The target is a DUF1652 domain-containing protein from Pseudomonas.

Target sequence: MDTLSKLELETVLSSRLPHCTINCLINGDGSLSVEVTGPAADQFTIANIERSHYRGEEGVNRLAREILQEMVLARQASHTL

Starting nanobody (VHH), numbered sequentially along the chain: EVQLVESGGGVVQPGRSLRLSCAASGFTISDYAMHWVRQAPGKGLEWIGNIRSDGGTSYNPSLKSLVTISRDDSTNTLYLQMNSLRAEDTAIYYCARALLGFTIYFNGRLVFPSWGKGTLVTVSS

Here is the predicted structure of the unmutated complex.
């Protein structure tokens, strides 16, 4: 089965997002939300994640890379005036 | 150069319908997740929904029965159909591009890497 438990998701994501604290929530509708707290206590919430697109450890590794890229872009957007 | 230009806003009577357009240039909209958001006077940004590269849609549950997002890949245009409009739907409506189909909140604030300039919708009798 390709669906990892909350702890398994957090473990894989933490290995790919160093220096961040990860908290995952599997919502009642099956969607995934990921809370990421960065080293400067910045908090990102990534919502509306379709778990079927991120199957197995390889899929979750891809999710981690994509989350990191979006966090970089989001931080840049918050500085753009 | 990535550009997003919203149009179709204006004054509309309560109970009526309105379709907003978002013309995209500099990229192919079917390769991204495209989102609609709005900002009512004196309020923060409210996510309306998205359409992802595979054509799947997701909506804010509070708006789900009132809105439909679609796109026309041949014209590279994103649409927001709004029905049964109410005074509380008065807002500036923005389209936004995300790399992926999920949404990001930075310290509780909704953030996107690319935004349009917005189009004003006023629901007034």
């Amino acid at each position: 089965m390709d669906t990892l438990s909350k702890l398994e998701l957090e473990t894989v994501l933490s290995s790919r997002l160093p220096h961040c604290t990860i908290n995952c929530l599997i919502n009642g509708d099956g969607s995934l939300s990921v809370e990421v707290t960065g080293p400067a206590a910045d908090q990102f919430t990534i919502a509306n994640i379709e778990r079927s697109h991120y199957r197995g450890e390889e899929g979750v590794n891809r999710l981690a890379r994509e989350i990191l890229q979006e966090m970089v872009l989001a931080r840049q957007a918050s500085h753009t005036l | 150069e990535v550009q997003l230009v919203e149009s179709g806003g204006g004054v509309v009577q309560p109970g009526r319908s309105l379709r907003l357009s978002c013309a995209a240039s500099g990229f192919t909209i079917s390769d991204y997740a495209m989102h609609w958001v709005r900002q009512a006077p004196g309020k923060g940004l409210e996510w309306i929904g998205n359409i992802r590269s595979d054509g799947g849609t997701s909506y804010n549950p509070s708006l789900k029965s009132l809105v439909t997002i679609s796109r026309d890949d041949s014209t590279n245009t994103l649409y927001l159909q709004m029905n049964s409009l109410r005074a509380e739907d008065t807002a500036i409506y923005y389209c936004a591009r995300a790399l992926l189909g999920f949404t990001i909140y930075f310290n509780g604030r909704l953030v996107f890497p690319s935004w349009g300039k917005g189009t004003l919708v006023t629901v007034s009798s």

All structures and binding outcomes here were computed, and none was tested by experiment.

The first design combined F106A and F112K in the binder's CDR3 loop. F106 had rested against target D42, F44 and S78, while F112 only grazed target A77. Predicted binding was far weaker than for the starting design, which remained the running best. No reliable pose emerged. Losing the aromatic ring beside target F44 was a plausible cause, although the new charge at 112 could also have contributed.

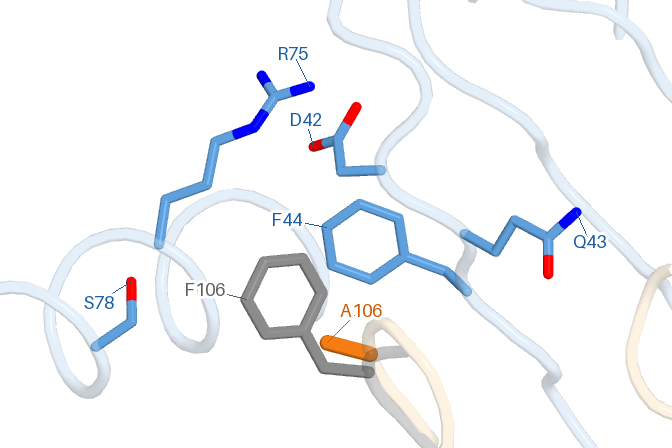
F106A beside target D42, F44 and S78, with the old side chain gray, the new one orange and target residues blue. Dashes in these pictures mark polar contacts in a single prediction; the discussion ignores those that don't recur across predictions.

G101N and I104D came next, both in CDR3. G101 had made marginal contact with target N48, and I104 had lain against target I46 and E70. The design ranked far worse and could not be placed on the target with confidence. An aspartate between a hydrophobic side chain and a glutamate would probably be costly, but its effect could not be separated from that of replacing the glycine.

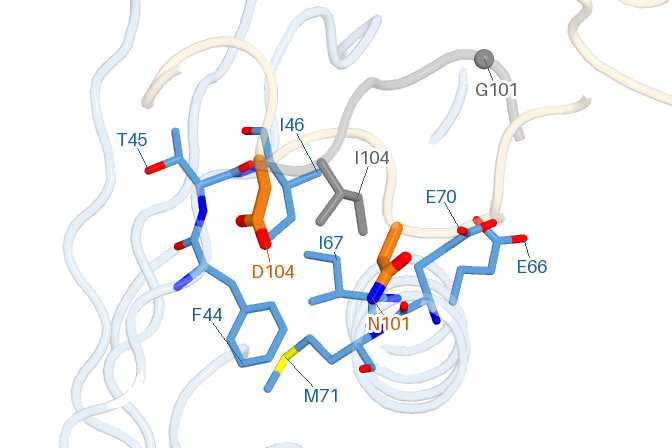
I104D and G101N, laid onto the earlier design's pose, near target F44, I46, I67 and E70.

L100D replaced a CDR3 leucine whose side chain touched target E66 and whose backbone hydrogen-bonded to target E70. The modelled interface deteriorated, leaving no dependable pose. The likely reason was that the edit removed nonpolar surface and brought a negative charge toward an already acidic face of the target's helix.

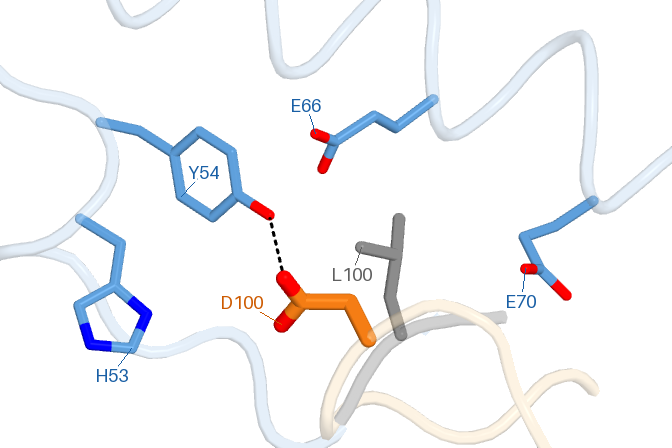
L100D with target H53, Y54, E66 and E70.

G101L, made alone, added a side chain to the CDR3 glycine that skimmed target N48. Predicted binding became far weaker. With no trustworthy pose to inspect, the cause could only be inferred: the loop may have had little room here, or may have needed a backbone conformation that glycine adopts more easily than other residues.

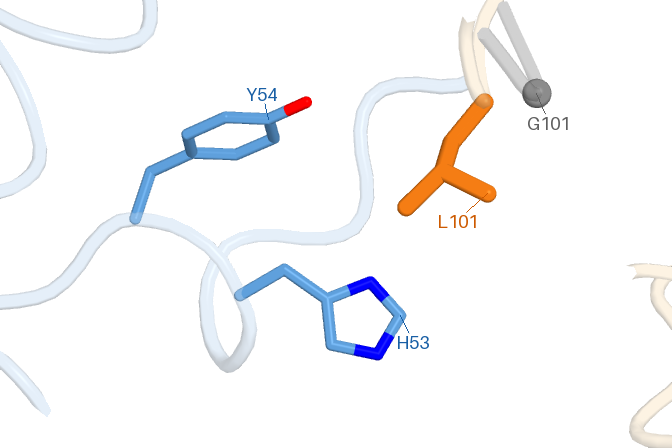
G101L near target H53 and Y54.

L99Y and V111F exchanged two aliphatic CDR3 residues for aromatic ones. L99 had leaned on target Q69 and E70, and V111 on target A74, all along one helix. This design ranked worse than the running best, and its placement was uncertain. One or both rings may have been too bulky to lie against the helix.

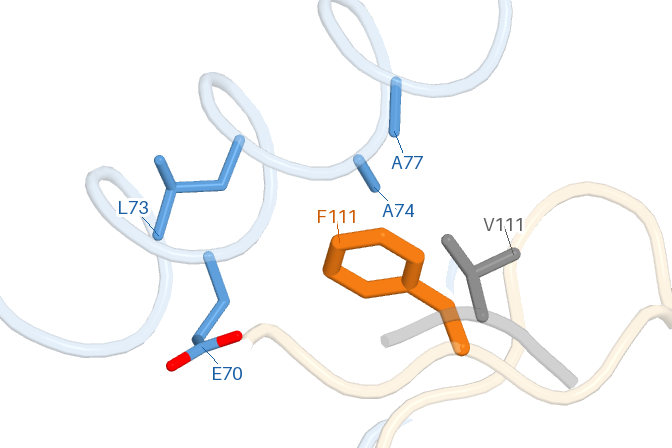
V111F facing target E70, L73, A74 and A77.

I104V trimmed one carbon from the CDR3 isoleucine that met target I46 and E70. Predicted binding was essentially unchanged, and the edit was not kept. Valine still reached target E70 but no longer packed against I46, suggesting that a smaller branched hydrophobic residue could serve about as well.

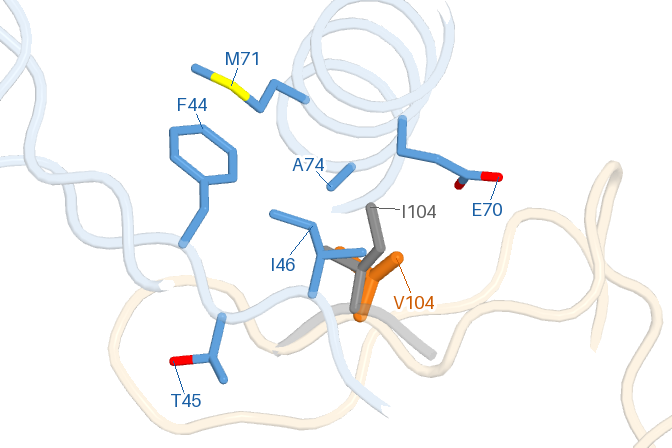
I104V among target F44, I46, E70 and A74.

Y105G removed a CDR3 side chain that lay over target T45, a strand residue with which Y105 also shared a main-chain hydrogen bond. The design ranked worse and gave no convincing pose. Glycine can form the same bond in principle, so the penalty probably came from lost packing or from a more flexible backbone that paired less readily with the strand.

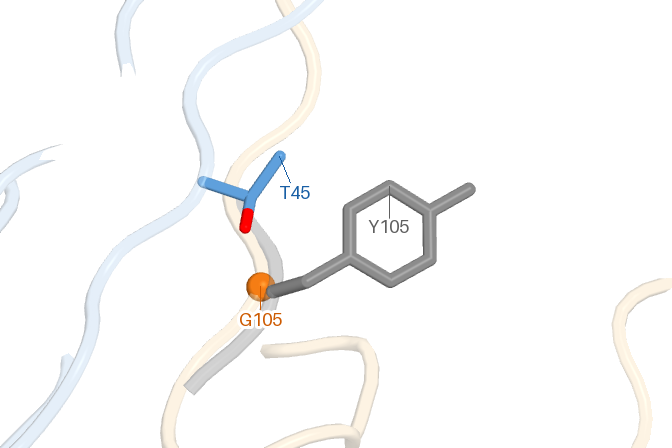
Y105G opposite target T45.

T103I altered a CDR3 threonine that paired with target A47, backbone to backbone, and hydrogen-bonded to target N48. The modelled interface improved, making this the running best. Isoleucine kept the backbone bond and traded the bond to N48 for packing against both target residues. Further hydrogen bonds appeared from the binder's G101 backbone to target N48 and from its N107 to target D42. Isoleucine probably suited the site because it added nonpolar surface while retaining threonine's β-branching, which favors an extended backbone.

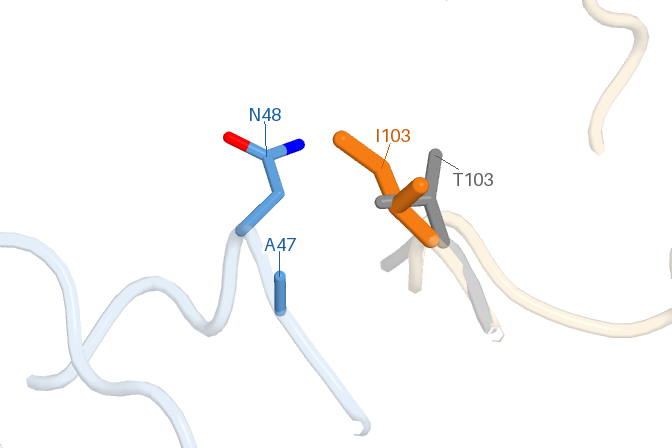
T103I alongside target A47 and N48.

With I103 in place, the next design added S58K in CDR2 and A98S in CDR3. S58 had only brushed target N48, and A98 had no persistent target contact. Predicted binding was stronger, and both edits were carried forward. K58 lay against target N48, hydrogen-bonded to it and formed a salt bridge with target E50, while S98 just reached target E70. Binder I104 and P113 gained packing on target F44 and L73, respectively, as binder F102 and V111 lost it on target Y54 and A74. Lysine's longer reach toward the polar loop offered a likely explanation, though neither edit was tested alone.

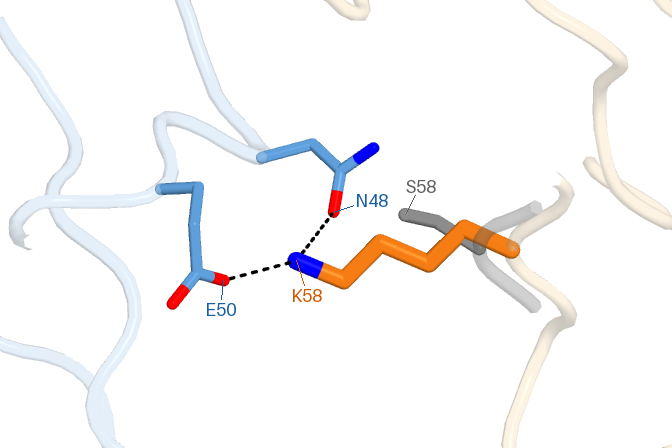
S58K with target N48 and E50.

R52L changed a CDR2 arginine that had no lasting contact with the target. The design ranked about level with the running best, so arginine stayed. Leucine likewise found no steady partner, consistent with a peripheral position, and binder I104 lost its contact with target F44 at no evident cost.

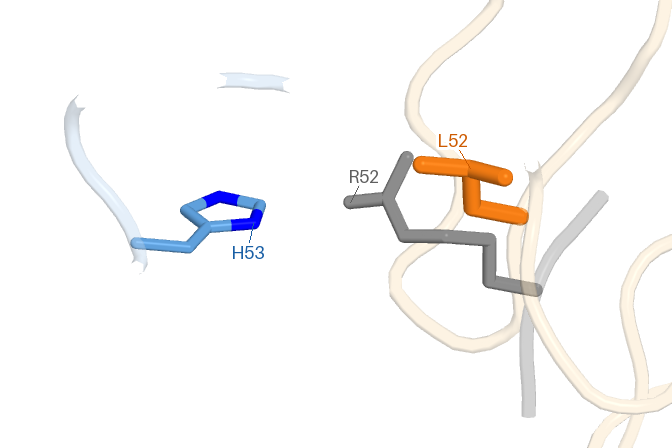
R52L near target H53.

F102L and Y105H were made together in CDR3. F102 had nestled among target I46, I49, L63, E66, I67 and E70, while Y105 covered target T45. The modelled interface deteriorated sharply. L102 fell short of target I49 and L63, and H105 kept the backbone bond to T45 without the packing. Binder N107 also lost its bond to target D42, although V111 regained target A74. An underfilled hydrophobic pocket and poorer cover of the strand could each have contributed.

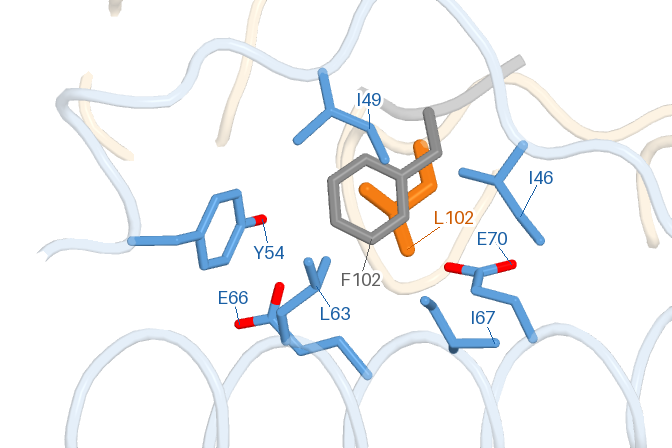
F102L amid target I46, I49, L63, E66, I67 and E70.

I103F and Y105F placed phenylalanine at two strand-pairing positions of CDR3, where I103 had contacted target A47 and N48, and Y105 target T45. The pair ranked far worse than the running best. Both residues nevertheless kept their backbone bonds and packing partners, and binder V111 picked up target A74, so the contacts did not explain the drop. Loss of β-branching at 103 was one possibility, and loss of the tyrosine hydroxyl another.

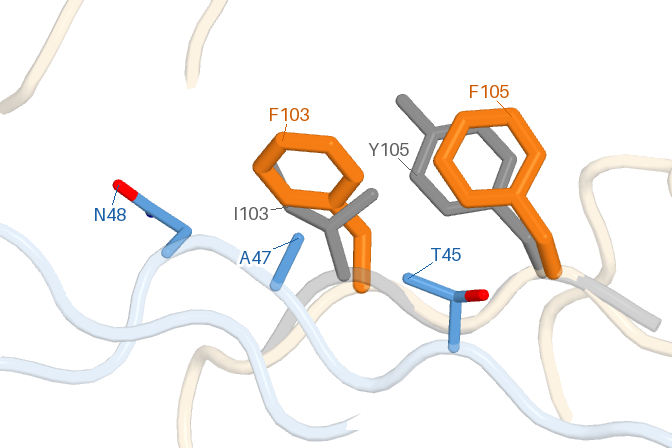
I103F and Y105F along target T45, A47 and N48.

Another CDR3 design joined L99G to Y105L. In the running best, L99 touched target Q69 and E70 only lightly, and Y105 sat on target T45. Predicted binding weakened. L105 preserved both packing and backbone pairing with T45, G99 grazed E70, and binder V111 met target A74, but the backbone of binder L100 lost its hydrogen bond to target E70. The neighboring glycine may have loosened that part of the loop, though a cost from Y105L could not be excluded.

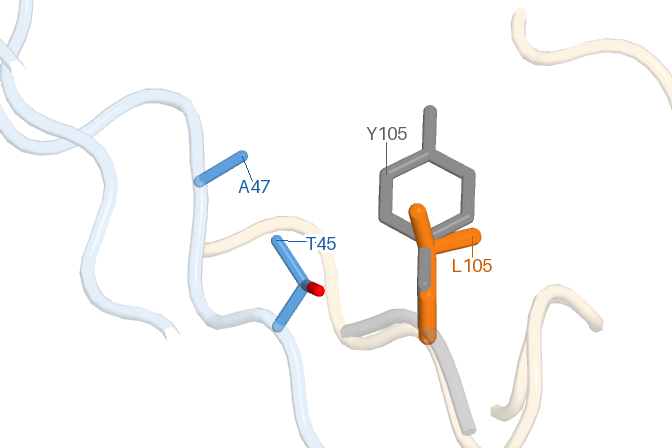
Y105L beside target T45 and A47.

K58Q removed the charge from the CDR2 lysine that engaged target N48 and formed a salt bridge with target E50. The ranking hardly moved, and lysine was retained. Glutamine kept only the hydrogen bond to N48. The salt bridge therefore appeared dispensable, and a polar side chain long enough to reach N48 seemed sufficient.

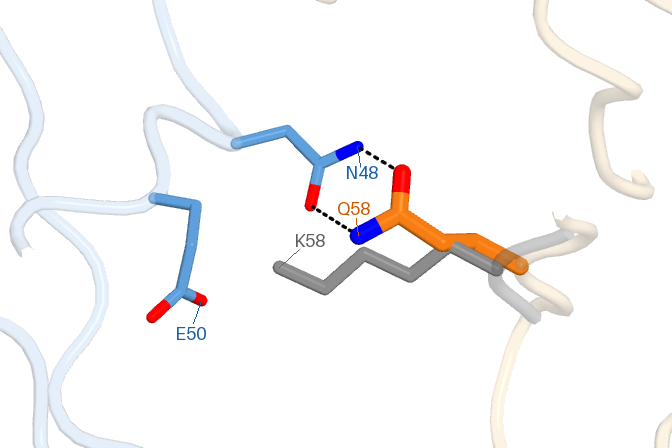
K58Q next to target N48 and E50.

I103R put a long, charged side chain in place of the CDR3 isoleucine resting on target A47 and N48. Predicted binding was weaker. The main-chain bond to A47 survived, but packing against both target residues disappeared. This single edit supported the inference that backbone pairing at 103 benefited from a compact, nonpolar side chain.

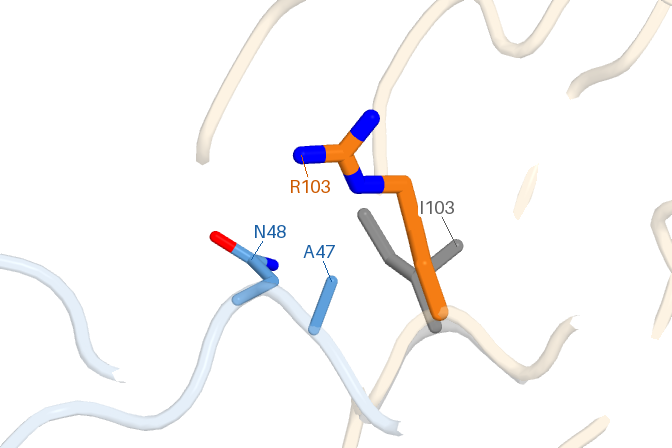
I103R with target A47 and N48.

I103Q was then paired with F112I, also in CDR3. I103 had packed against target A47 and N48, whereas F112 made only glancing contact with target A77. The modelled interface deteriorated greatly. Q103 retained the isoleucine's contacts, and I112 had no stable partner. Elsewhere, binder F102, I104 and N107 lost interactions with target E66, F44 and D42, respectively, while V111 gained target A74. These scattered changes suggested a shift in the loop that either edit might have caused.

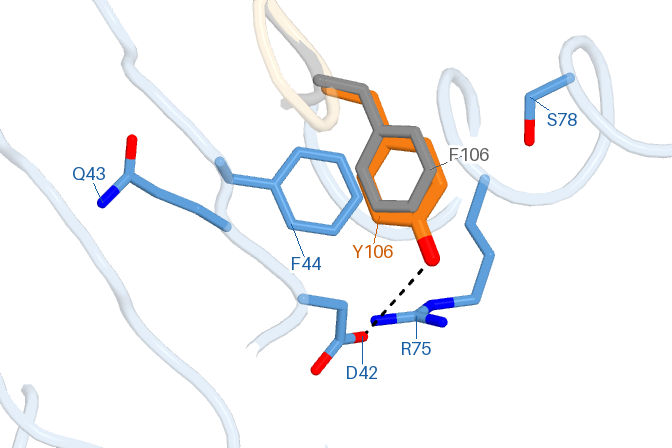
I103Q and F112I, shown with target A47 and N48.

I103W and N107H changed both ends of the strand-pairing stretch of CDR3. I103 had lain on target A47 and N48, and N107 had hydrogen-bonded to target D42 and the backbone of Q43. The design ranked far worse. Both new residues kept their main-chain pairing, and packing even spread to target M71, A74 and R75. However, the additional bond to the Q43 backbone was lost, as was the bond from binder L100 to target E70. The larger side chains may have displaced the loop in a way that extra contact could not offset.

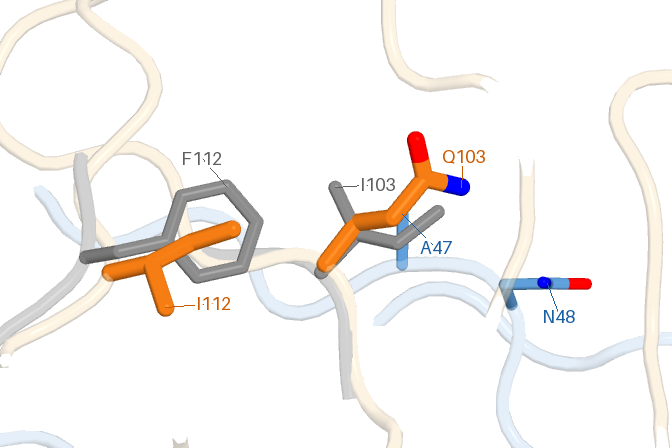
I103W against target A47 and N48.

L100Y introduced an aromatic ring at the CDR3 leucine that touched target E66 and bonded through its backbone to target E70. Predicted binding strengthened, and the design became the running best. Tyrosine kept the backbone bond, lay across target E66, Q69 and E70, and hydrogen-bonded to Q69, while binder L99 settled against E70. Unlike the aspartate tried earlier, it probably suited this helix by covering the aliphatic parts of its polar side chains without adding negative charge.

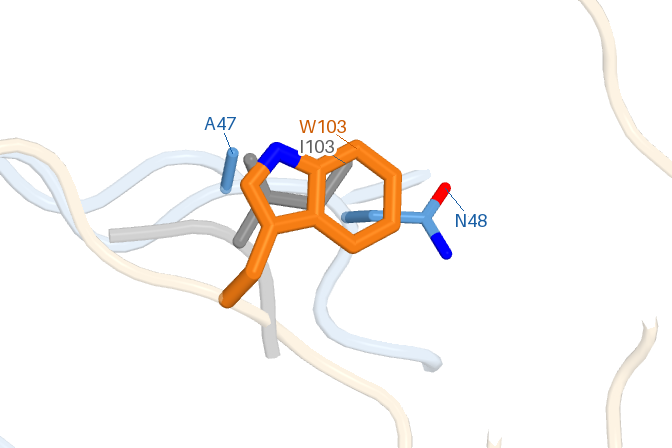

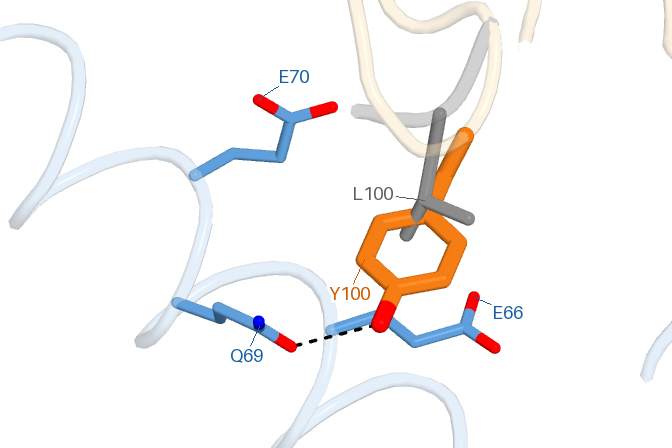

Overall, the best design carried S58K, A98S, L100Y and T103I. It ranked far better than the start, and its interface was predicted with confidence.

Final sequence: EVQLVESGGGVVQPGRSLRLSCAASGFTISDYAMHWVRQAPGKGLEWIGNIRSDGGTKYNPSLKSLVTISRDDSTNTLYLQMNSLRAEDTAIYYCARSLYGFIIYFNGRLVFPSWGKGTLVTVSS

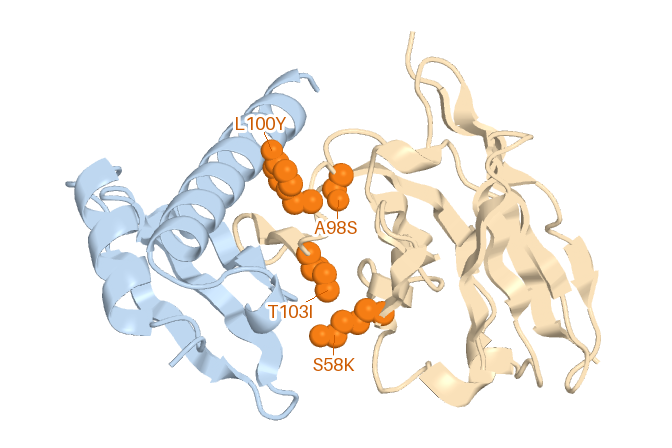
The whole final complex, with the target pale blue, the binder pale orange and the side chains that differ from the start as orange spheres.